The target is a 6-phosphogluconolactonase from a protostome, an enzyme of the pentose phosphate pathway. The site spans several helices and loops, where lysines, arginines and acidic residues lie among glycines and prolines. The binder is a 122-residue nanobody.

Target sequence: MSQPTLKIVEKVLGSKDELAKELAQLIERAAAEAIKDRGLFTIGLSGGSLIKFVCNEVPSITTDWSSWRLLLCDERMVPLTSPDSTLAAYIDGLVSATPLTQQQFLAVDTDKTAAEAATLYEQKIRELCGDSSASLPVLDLLLLGVGPDGHTASLFPGHPLLGEKTAWVAAITDSPKPPPSRVTLTLPVINSARCCVLALSGAEKADMIKRLRRERDSPVCADHLPASMVRPYNGELVWLLDAAAAAV

Starting nanobody: QVQLVESGGGLVQAGGSLRLSCAASGLDLDEYNMGWFRQAPGKEREFVAAIFWRDKTHYADSVKGRFTISRDNSKNTQYLQMNSLKPEDTAVYYCAATDDDDFYDESDYAYWGQGTQVTVSS

The predicted pose of the binder on its target:
């Protein structure tokens, strides 16, 4: 039985600003399609440069904001007052600039242990997705960055969580990047999404992208970078790069 | 090419103040998170402070309340105001830039300055 062919779209934009504008247009189209077909739009957000890209451009799109349900692909186990909080950054930059409300976010309960928070977050995602016959959720759009070590979400190179097959959400307490306690979507959930976007920008990412392209062209193996393991089973993978990052 | 250039270091008595500057070229401060690290003799380089998108800030516990990071995007320059200096603040101070929101470790930063010496005498 051959594996399904992964649909990969790579788009190279001239600058970080153009990348952010293309991302906002992709989000607008994905939201319109999801709302038309299913009545809701489910979007997973990540930290890093994606915060700036989303918060700078997404407020200008046309969409039915009340139909949005937002979650974080990963979150640090810190209070909202911490500069490490991803939710706080999106409250400040996205919620404040749109009709969105905090109640539309499936928030991680960061006042619990990481293990308790992961269990509760998985329950919130199950309630959102509502299909008791499915073993994995189908989220509409996930926005993912790539760290300098090749990690995505809080899935780090060589970490045992890369082998998770059934849990939707996992706690990690030994993150190689502070803070050490985080909650993350797992690869099965990420790869069950309708569309995953990987965003990479800046000349400092050029060598990383060469490696990710080589790994993308081969079957997944244990020593691959986590970002190259993002391969939606029944969906689309979009790589958004700026020209500096795409340079050979 | 990206270049970060620190200035403002020097010798100061304990309890005194210094202001470090980091002028950037080849990148826009609007697009990056900026940080300061320091390295004392015989020690590992350690995180001091960072300033993020929309001027959010974070400080190492050892400097909180005494140091203030800021930036002026019109001059493409960031600053570290160091007050109530102690002999243990003696170090080479480095300016750094990243577009990542992991910022505590030197491996998180893509661009670095050459460093400026700060010496605090007792």
């Amino acid at each position: 039985m051959s594996q399904p062919t992964l649909k990969i779209v790579e788009k190279v934009l001239g600058s970080k600003d153009e990348l952010a504008k293309e991302l906002a247009q992709l989000i607008e189209r994905a939201a319109a399609e999801a709302i038309k077909d299913r009545g809701l739009f489910t979007i997973g957000l990540s930290g890093g440069s994606l915060i700036k890209f989303v918060c700078n451009e997404v407020p200008s799109i046309t969409t039915d904001w009340s139909s949005w349900r937002l979650l974080l692909c990963d979150e640090r186990m810190v209070p909202l007052t911490s500069p490490d909080s991803t939710l706080a950054a999106y409250i400040d930059g996205l919620v404040s600039a749109t009709p969105l409300t905090q109640q539309q976010f499936l928030a991680v309960d960061t006042d619990k242990t990481a293990a308790e928070a992961a269990t509760l977050y998985e329950q919130k995602i199950r309630e959102l997705c509502g299909d008791s016959s499915a073993s994995l959720p189908v989220l509409d759009l996930l926005l993912l960055g790539v760290g300098p070590d090749g990690h995505t979400a809080s899935l780090f190179p060589g970490h045992p969580l890369l082998g998770e097959k059934t849990a939707w959400v996992a706690a990690i307490t030994d993150s190689p990047k502070p803070p050490p306690s985080r909650v993350t979507l797992t690869l099965p959930v990420i790869n069950s999404a309708r569309c995953c976007v990987l965003a990479l920008s800046g000349a400092e990412k050029a060598d990383m992208i060469k490696r990710l392209r080589r790994e993308r062209d081969s079957p997944v193996c244990a020593d691959h970078l986590p970002a190259s393991m993002v391969r939606p089973y029944n969906g689309e993978l979009v790589w958004l790069l700026d020209a500096a990052a795409a340079a050979v | 090419q990206v270049q970060l250039v620190e200035s403002g270091g020097g010798l100061v008595q304990a309890g005194g103040s210094l202001r470090l500057s980091c002028a950037a070229s080849g990148l826009d401060l609007d697009e990056y998170n900026m940080g300061w690290f320091r390295q004392a003799p015989g020690k590992e380089r350690e995180f001091v402070a960072a300033i993020f998108w929309r001027d959010k800030t974070h400080y190492a516990d050892s400097v909180k309340g005494r140091f203030t990071i800021s930036r002026d995007n019109s001059k493409n320059t960031q600053y570290l105001q160091m007050n109530s200096l102690k002999p243990e603040d003696t170090a080479v101070y480095y300016c750094a830039a990243t577009d990542d929101d992991d910022f505590y470790d030197e491996s998180d930063y893509a661009y670095w300055g050459q460093g400026t010496q700060v010496t605090v005498s007792s």

All structures and binding outcomes are predictions from modeling, not measurements. Residues are numbered sequentially along each chain, without an antibody numbering scheme. Each step mutates the template, the best nanobody so far, and is compared with it.

## Step 1: D100M/Y104F

With D100M/Y104F in CDR3, predicted binding is much weaker. Met100 packs against target Pro148, which aspartate only grazed. Phe104 stays against target Asp84 but loses tyrosine's hydrogen bond to it and the contact with target Pro178. Binder Asn33 also loses its hydrogen bond to target Lys52. These losses may outweigh the added packing, and both mutations are dropped.

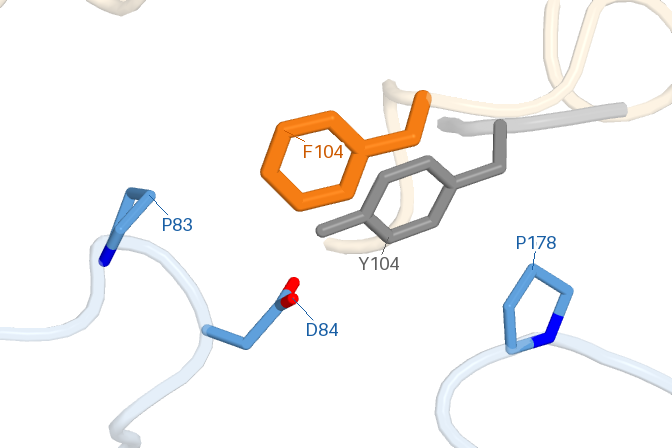
Y104F near target Pro83, Asp84 and Pro178, with the old side chain in gray, the new in orange and target residues in blue. Only one of the repeated predictions is pictured each time, with dashes for its possible hydrogen bonds; only those that persist from model to model count as bonds in the text.

## Step 2: D101T/A110I

The CDR3 pair D101T/A110I comes out far behind in the prediction. Asp101 lay against target Gly47 and Gly48, formed backbone-mediated hydrogen bonds with Gly48 and Arg76, and paired with that arginine's charge. Neutral threonine trades all this for contact with target Ile51. Ile110 meets target Glu204 as alanine did, so the lost aspartate network is the likelier cause. The template stands.

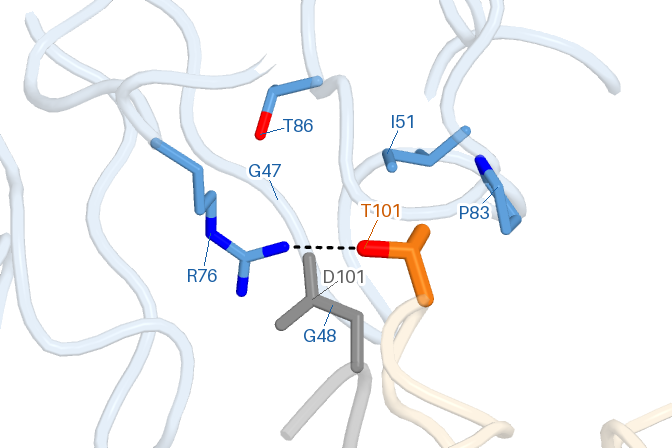
D101T with target Gly47, Gly48, Ile51 and Arg76.

## Step 3: Y32D/Y111W

Y32D/Y111W, in CDR1 and CDR3, is predicted to impair binding severely. Tyr32 hydrogen-bonded to target Lys16, which the shorter aspartate hardly reaches despite its complementary charge. Trp111 gives up tyrosine's hydrogen bond and packing with target Glu204. Binder Asp99 gains a salt bridge to target Lys16, but Asp102 loses one to target Arg182. Neither mutation is kept.

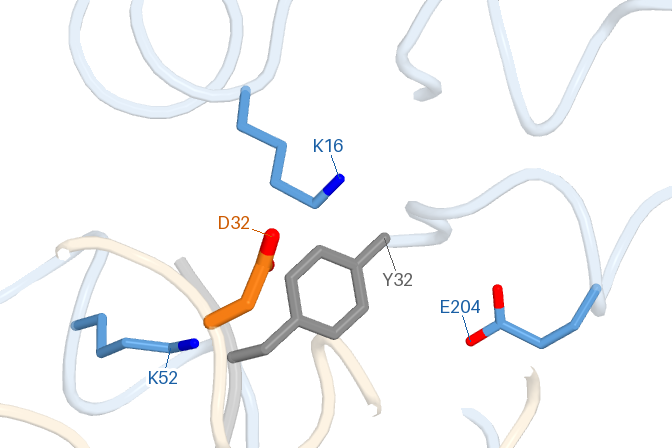
Y32D with target Lys16, Lys52 and Glu204.

## Step 4: W53Y/D108E

Predicted binding is weaker after W53Y/D108E. In CDR2, Trp53 covered target Ile51, Lys52, Cys55 and Gly93; the smaller tyrosine misses Gly93, and neighboring Arg54 loses its hydrogen bond to the target Asp92 backbone. In CDR3, Glu108 preserves the salt bridge to target Lys177 and adds packing. This suggests that the cost lies in shrinking the ring, and the pair is set aside.

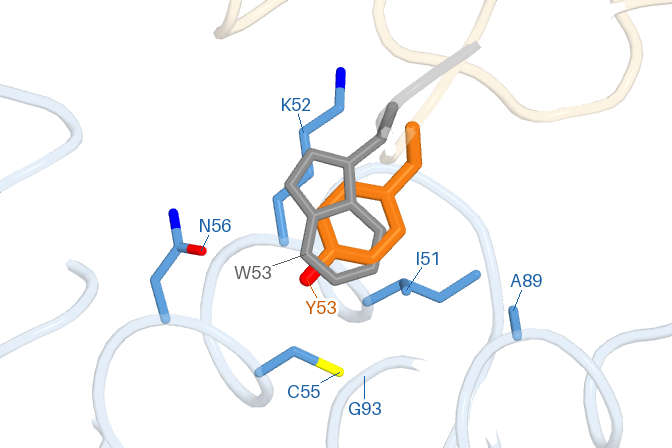
W53Y with target Ile51, Lys52, Cys55 and Gly93.

## Step 5: Y32S/Y111F

Y32S/Y111F falls far behind in the prediction and is discarded. Serine retains a hydroxyl but appears too short to bond with target Lys16. Phe111 retains a ring but has no stable target contact, suggesting that tyrosine's hydroxyl holds it against target Glu204. Binder Asp99 again gains a salt bridge to target Lys16, while losing its backbone hydrogen bond with target Ser49.

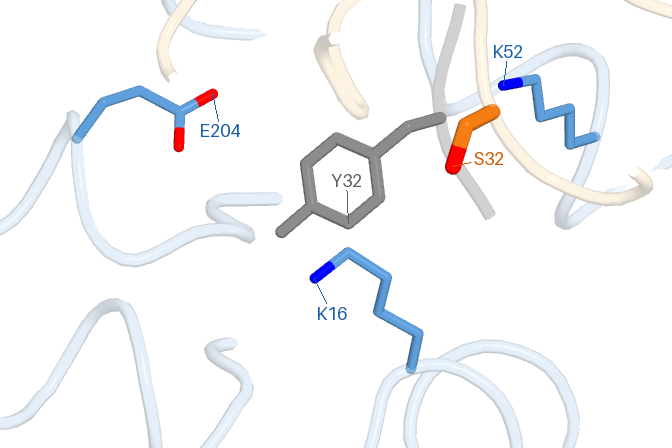
Y32S with target Lys16, Lys52 and Glu204.

## Step 6: Y104L/Y111R

For Y104L/Y111R, predicted binding is much weaker. Leu104 only brushes target Asp84 and Pro178, both of which tyrosine packed against. Arg111 forms a salt bridge with target Glu204 in place of tyrosine's hydrogen bond and packing. The new charge pair apparently cannot make up for two lost rings, so the template is unchanged.

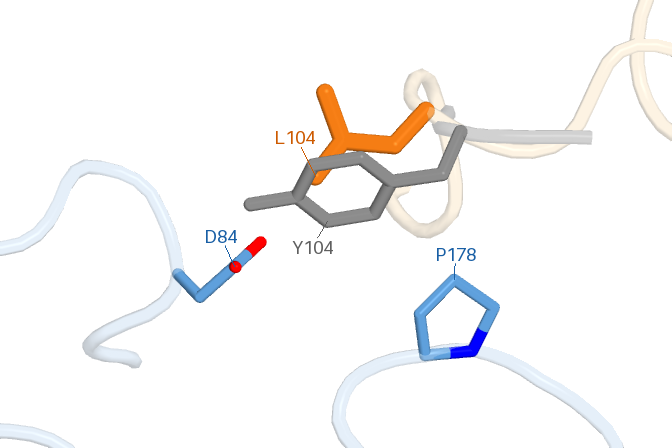
Y104L with target Asp84 and Pro178.

## Step 7: N33L/A110T

N33L/A110T is predicted to impair binding greatly. In CDR1, leucine cannot reproduce the hydrogen bond from Asn33 to target Lys52 and makes no lasting target contact. Thr110 rests on target Glu204, as alanine did. The lost bond may contribute, as may crowding by the branched threonine, but the contacts do not settle the cause. Both are dropped.

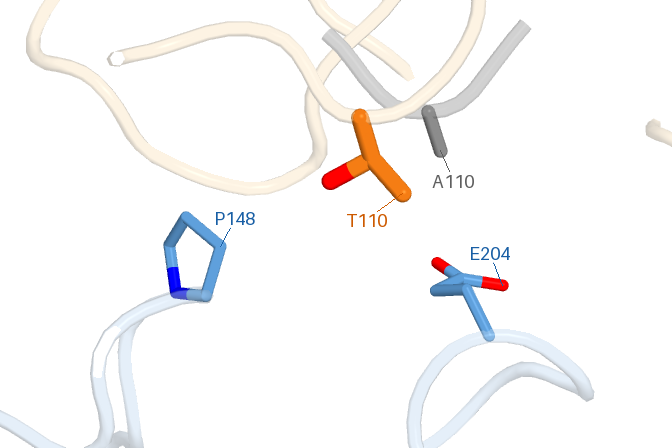
A110T with target Pro148 and Glu204.

## Step 8: D102W/Y104I

The prediction puts D102W/Y104I far behind the template, which is retained. Asp102 formed salt bridges with target Arg76 and Arg182 and lay against target Lys177; tryptophan merely packs on Arg76. Ile104 loses tyrosine's contacts with target Asp84 and Pro178. This basic patch probably favors a carboxylate over bulk, although either mutation could account for the decline.

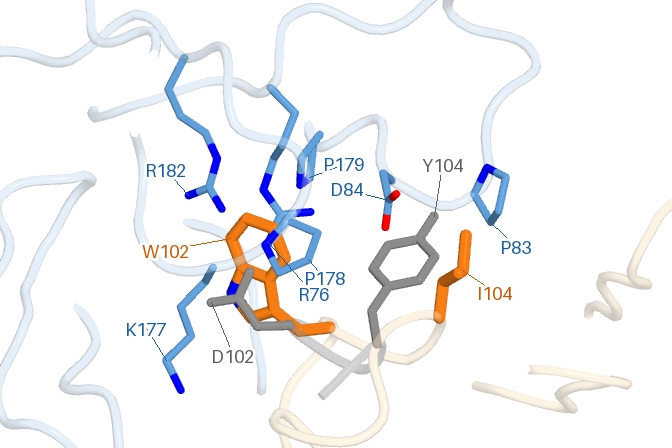
D102W/Y104I with target Arg76, Asp84, Lys177, Pro178 and Arg182.

## Step 9: E31F/F103Y

E31F/F103Y is predicted to improve binding and becomes the template. In CDR1, Glu31 placed a negative charge near target Asp17. Phenylalanine removes that repulsion and packs on target Lys16, Asp17 and Phe53, preserving the backbone hydrogen bond to target Lys52. In CDR3, Tyr103 has less contact with target Asp84 than phenylalanine had, and Tyr104 loses its hydrogen bond and packing there. Position 31 is therefore the more plausible source of the gain.

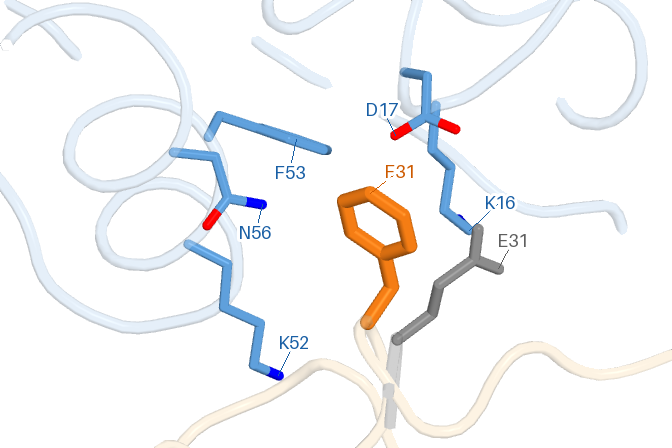
E31F with target Lys16, Asp17, Lys52 and Phe53.

## Step 10: K56R/H58A

With K56R/H58A in CDR2, predicted binding is stronger, and both mutations are carried forward. Arg56 keeps lysine's salt bridge to target Asp92, while adding a hydrogen bond to the target Ser82 backbone and packing on Pro83. Ala58 still contacts target Pro83, as histidine did, and binder Tyr103 settles against target Asp84. Arginine's broader hydrogen-bonding group may suit this loop, with alanine perhaps making room.

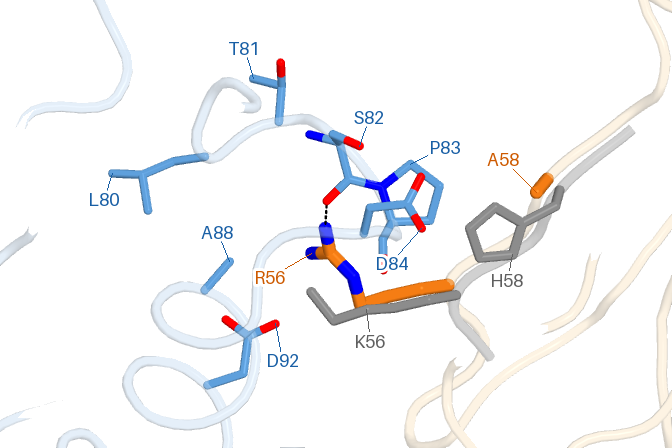
K56R/H58A with target Ser82, Pro83 and Asp92.

## Step 11: F31H/Y32D

F31H/Y32D comes out far behind in the prediction and is not adopted. His31 keeps the backbone hydrogen bond to target Lys52 but loses the packing on target Lys16 and Phe53. In this template Tyr32 lies against target Lys16 and Glu204 and hydrogen-bonds to the latter; aspartate does none of this. Binder Asp99 also loses its bonds to target Ser49 and Lys205. This surface seems to favor large aromatic side chains.

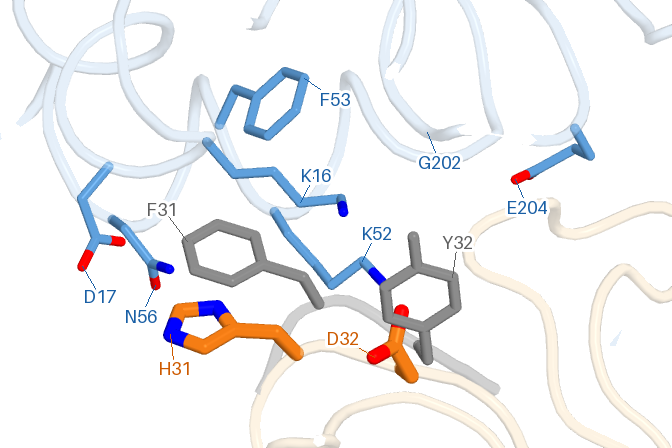
F31H/Y32D with target Lys16, Lys52, Phe53 and Glu204.

## Step 12: F52Y/Y111R

Predicted binding is much weaker with F52Y/Y111R, so the template stays. In CDR2, Tyr52 packs on target Pro83 just as phenylalanine did. Arg111 again exchanges tyrosine's packing and hydrogen bond for a salt bridge to target Glu204. That exchange is the likelier cost, and the renewed hydrogen bond from binder Tyr104 to target Asp84 does not offset it.

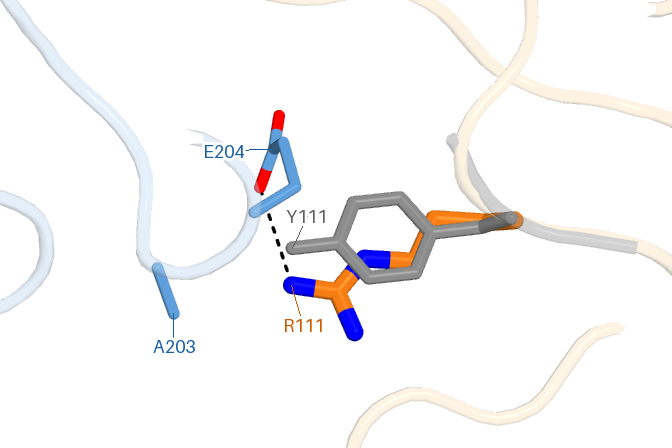
Y111R with target Ala203 and Glu204.

## Step 13: L29I/D105L

L29I/D105L comes out ahead in the prediction and forms the new template. In CDR3, Asp105 scarcely met target Pro176 and Pro178, whereas leucine packs against Lys177 and Pro178. A nonpolar side chain plausibly suits the proline ring and lysine's hydrocarbon stem. Position 29 in CDR1 has no stable target contact before or after, but adjacent Asp30 gains a salt bridge to target Lys52, so both mutations may contribute.

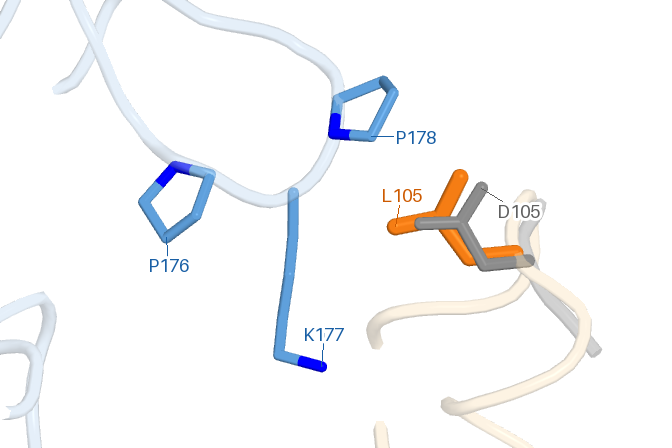
D105L with target Pro176, Lys177 and Pro178.

## Step 14: F52D/Y111R

F52D/Y111R is predicted to impair binding and is dropped. Asp52 loses most of phenylalanine's contact with target Pro83, and binder Trp53 no longer covers target Gly93. Arg111 pairs with target Glu204, but tyrosine packed there and hydrogen-bonded to both its side chain and backbone. Lost aromatic packing at either position could explain the result.

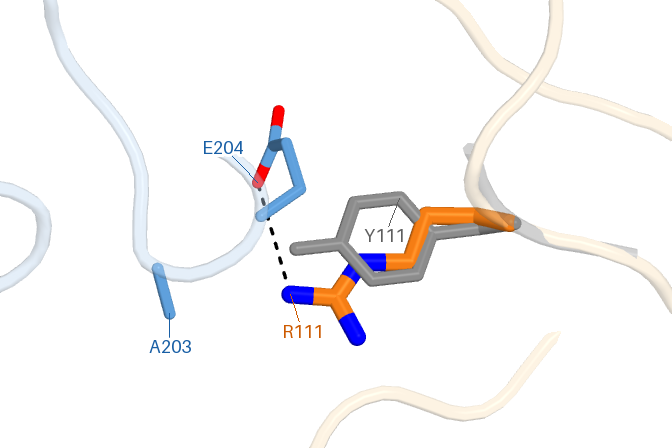
Y111R with target Ala203 and Glu204.

## What the predictions favor

The best design comes from step 13 and carries L29I/E31F/K56R/H58A/F103Y/D105L. Its predicted binding is much stronger than that of the starting nanobody, and its interface is modeled with confidence.

Final nanobody: QVQLVESGGGLVQAGGSLRLSCAASGLDIDFYNMGWFRQAPGKEREFVAAIFWRDRTAYADSVKGRFTISRDNSKNTQYLQMNSLKPEDTAVYYCAATDDDDYYLESDYAYWGQGTQVTVSS

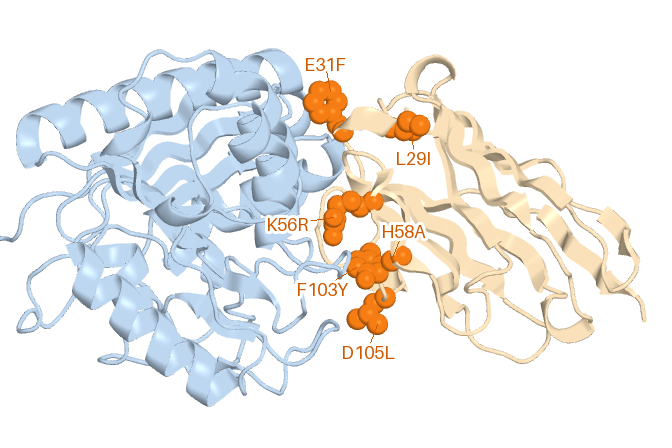
The final complex, with the target in pale blue, the binder in pale orange and side chains that differ from the start as orange spheres.

Because mutations came in pairs, preferences at single positions are inferences. The predictions favor aromatic binder residues over the target's exposed surfaces: Phe31 on Lys16 and Phe53, Trp53 across Ile51 to Gly93, Phe52 on Pro83, and Tyr32 and Tyr111 hydrogen-bonded to Glu204. Binder Tyr104 and Leu105 supply packing on target Pro178.

They also favor complementary polar groups. Binder Asp101 fits beside target Gly48 and Arg76, Asp102 pairs with Arg76 and Arg182, and an acid at 108 pairs with Lys177. Binder Asp99 bonds to target Ser49 and Lys205, Arg54 to Asp92, and Arg56 to the Ser82 backbone.

The changes to avoid are an acid at binder position 31 near target Asp17, neutral replacements at 101 or 102, and loss of tyrosine at 32, 104 or 111. Every design replacing Tyr111 falls behind in the prediction, even when arginine supplies a salt bridge.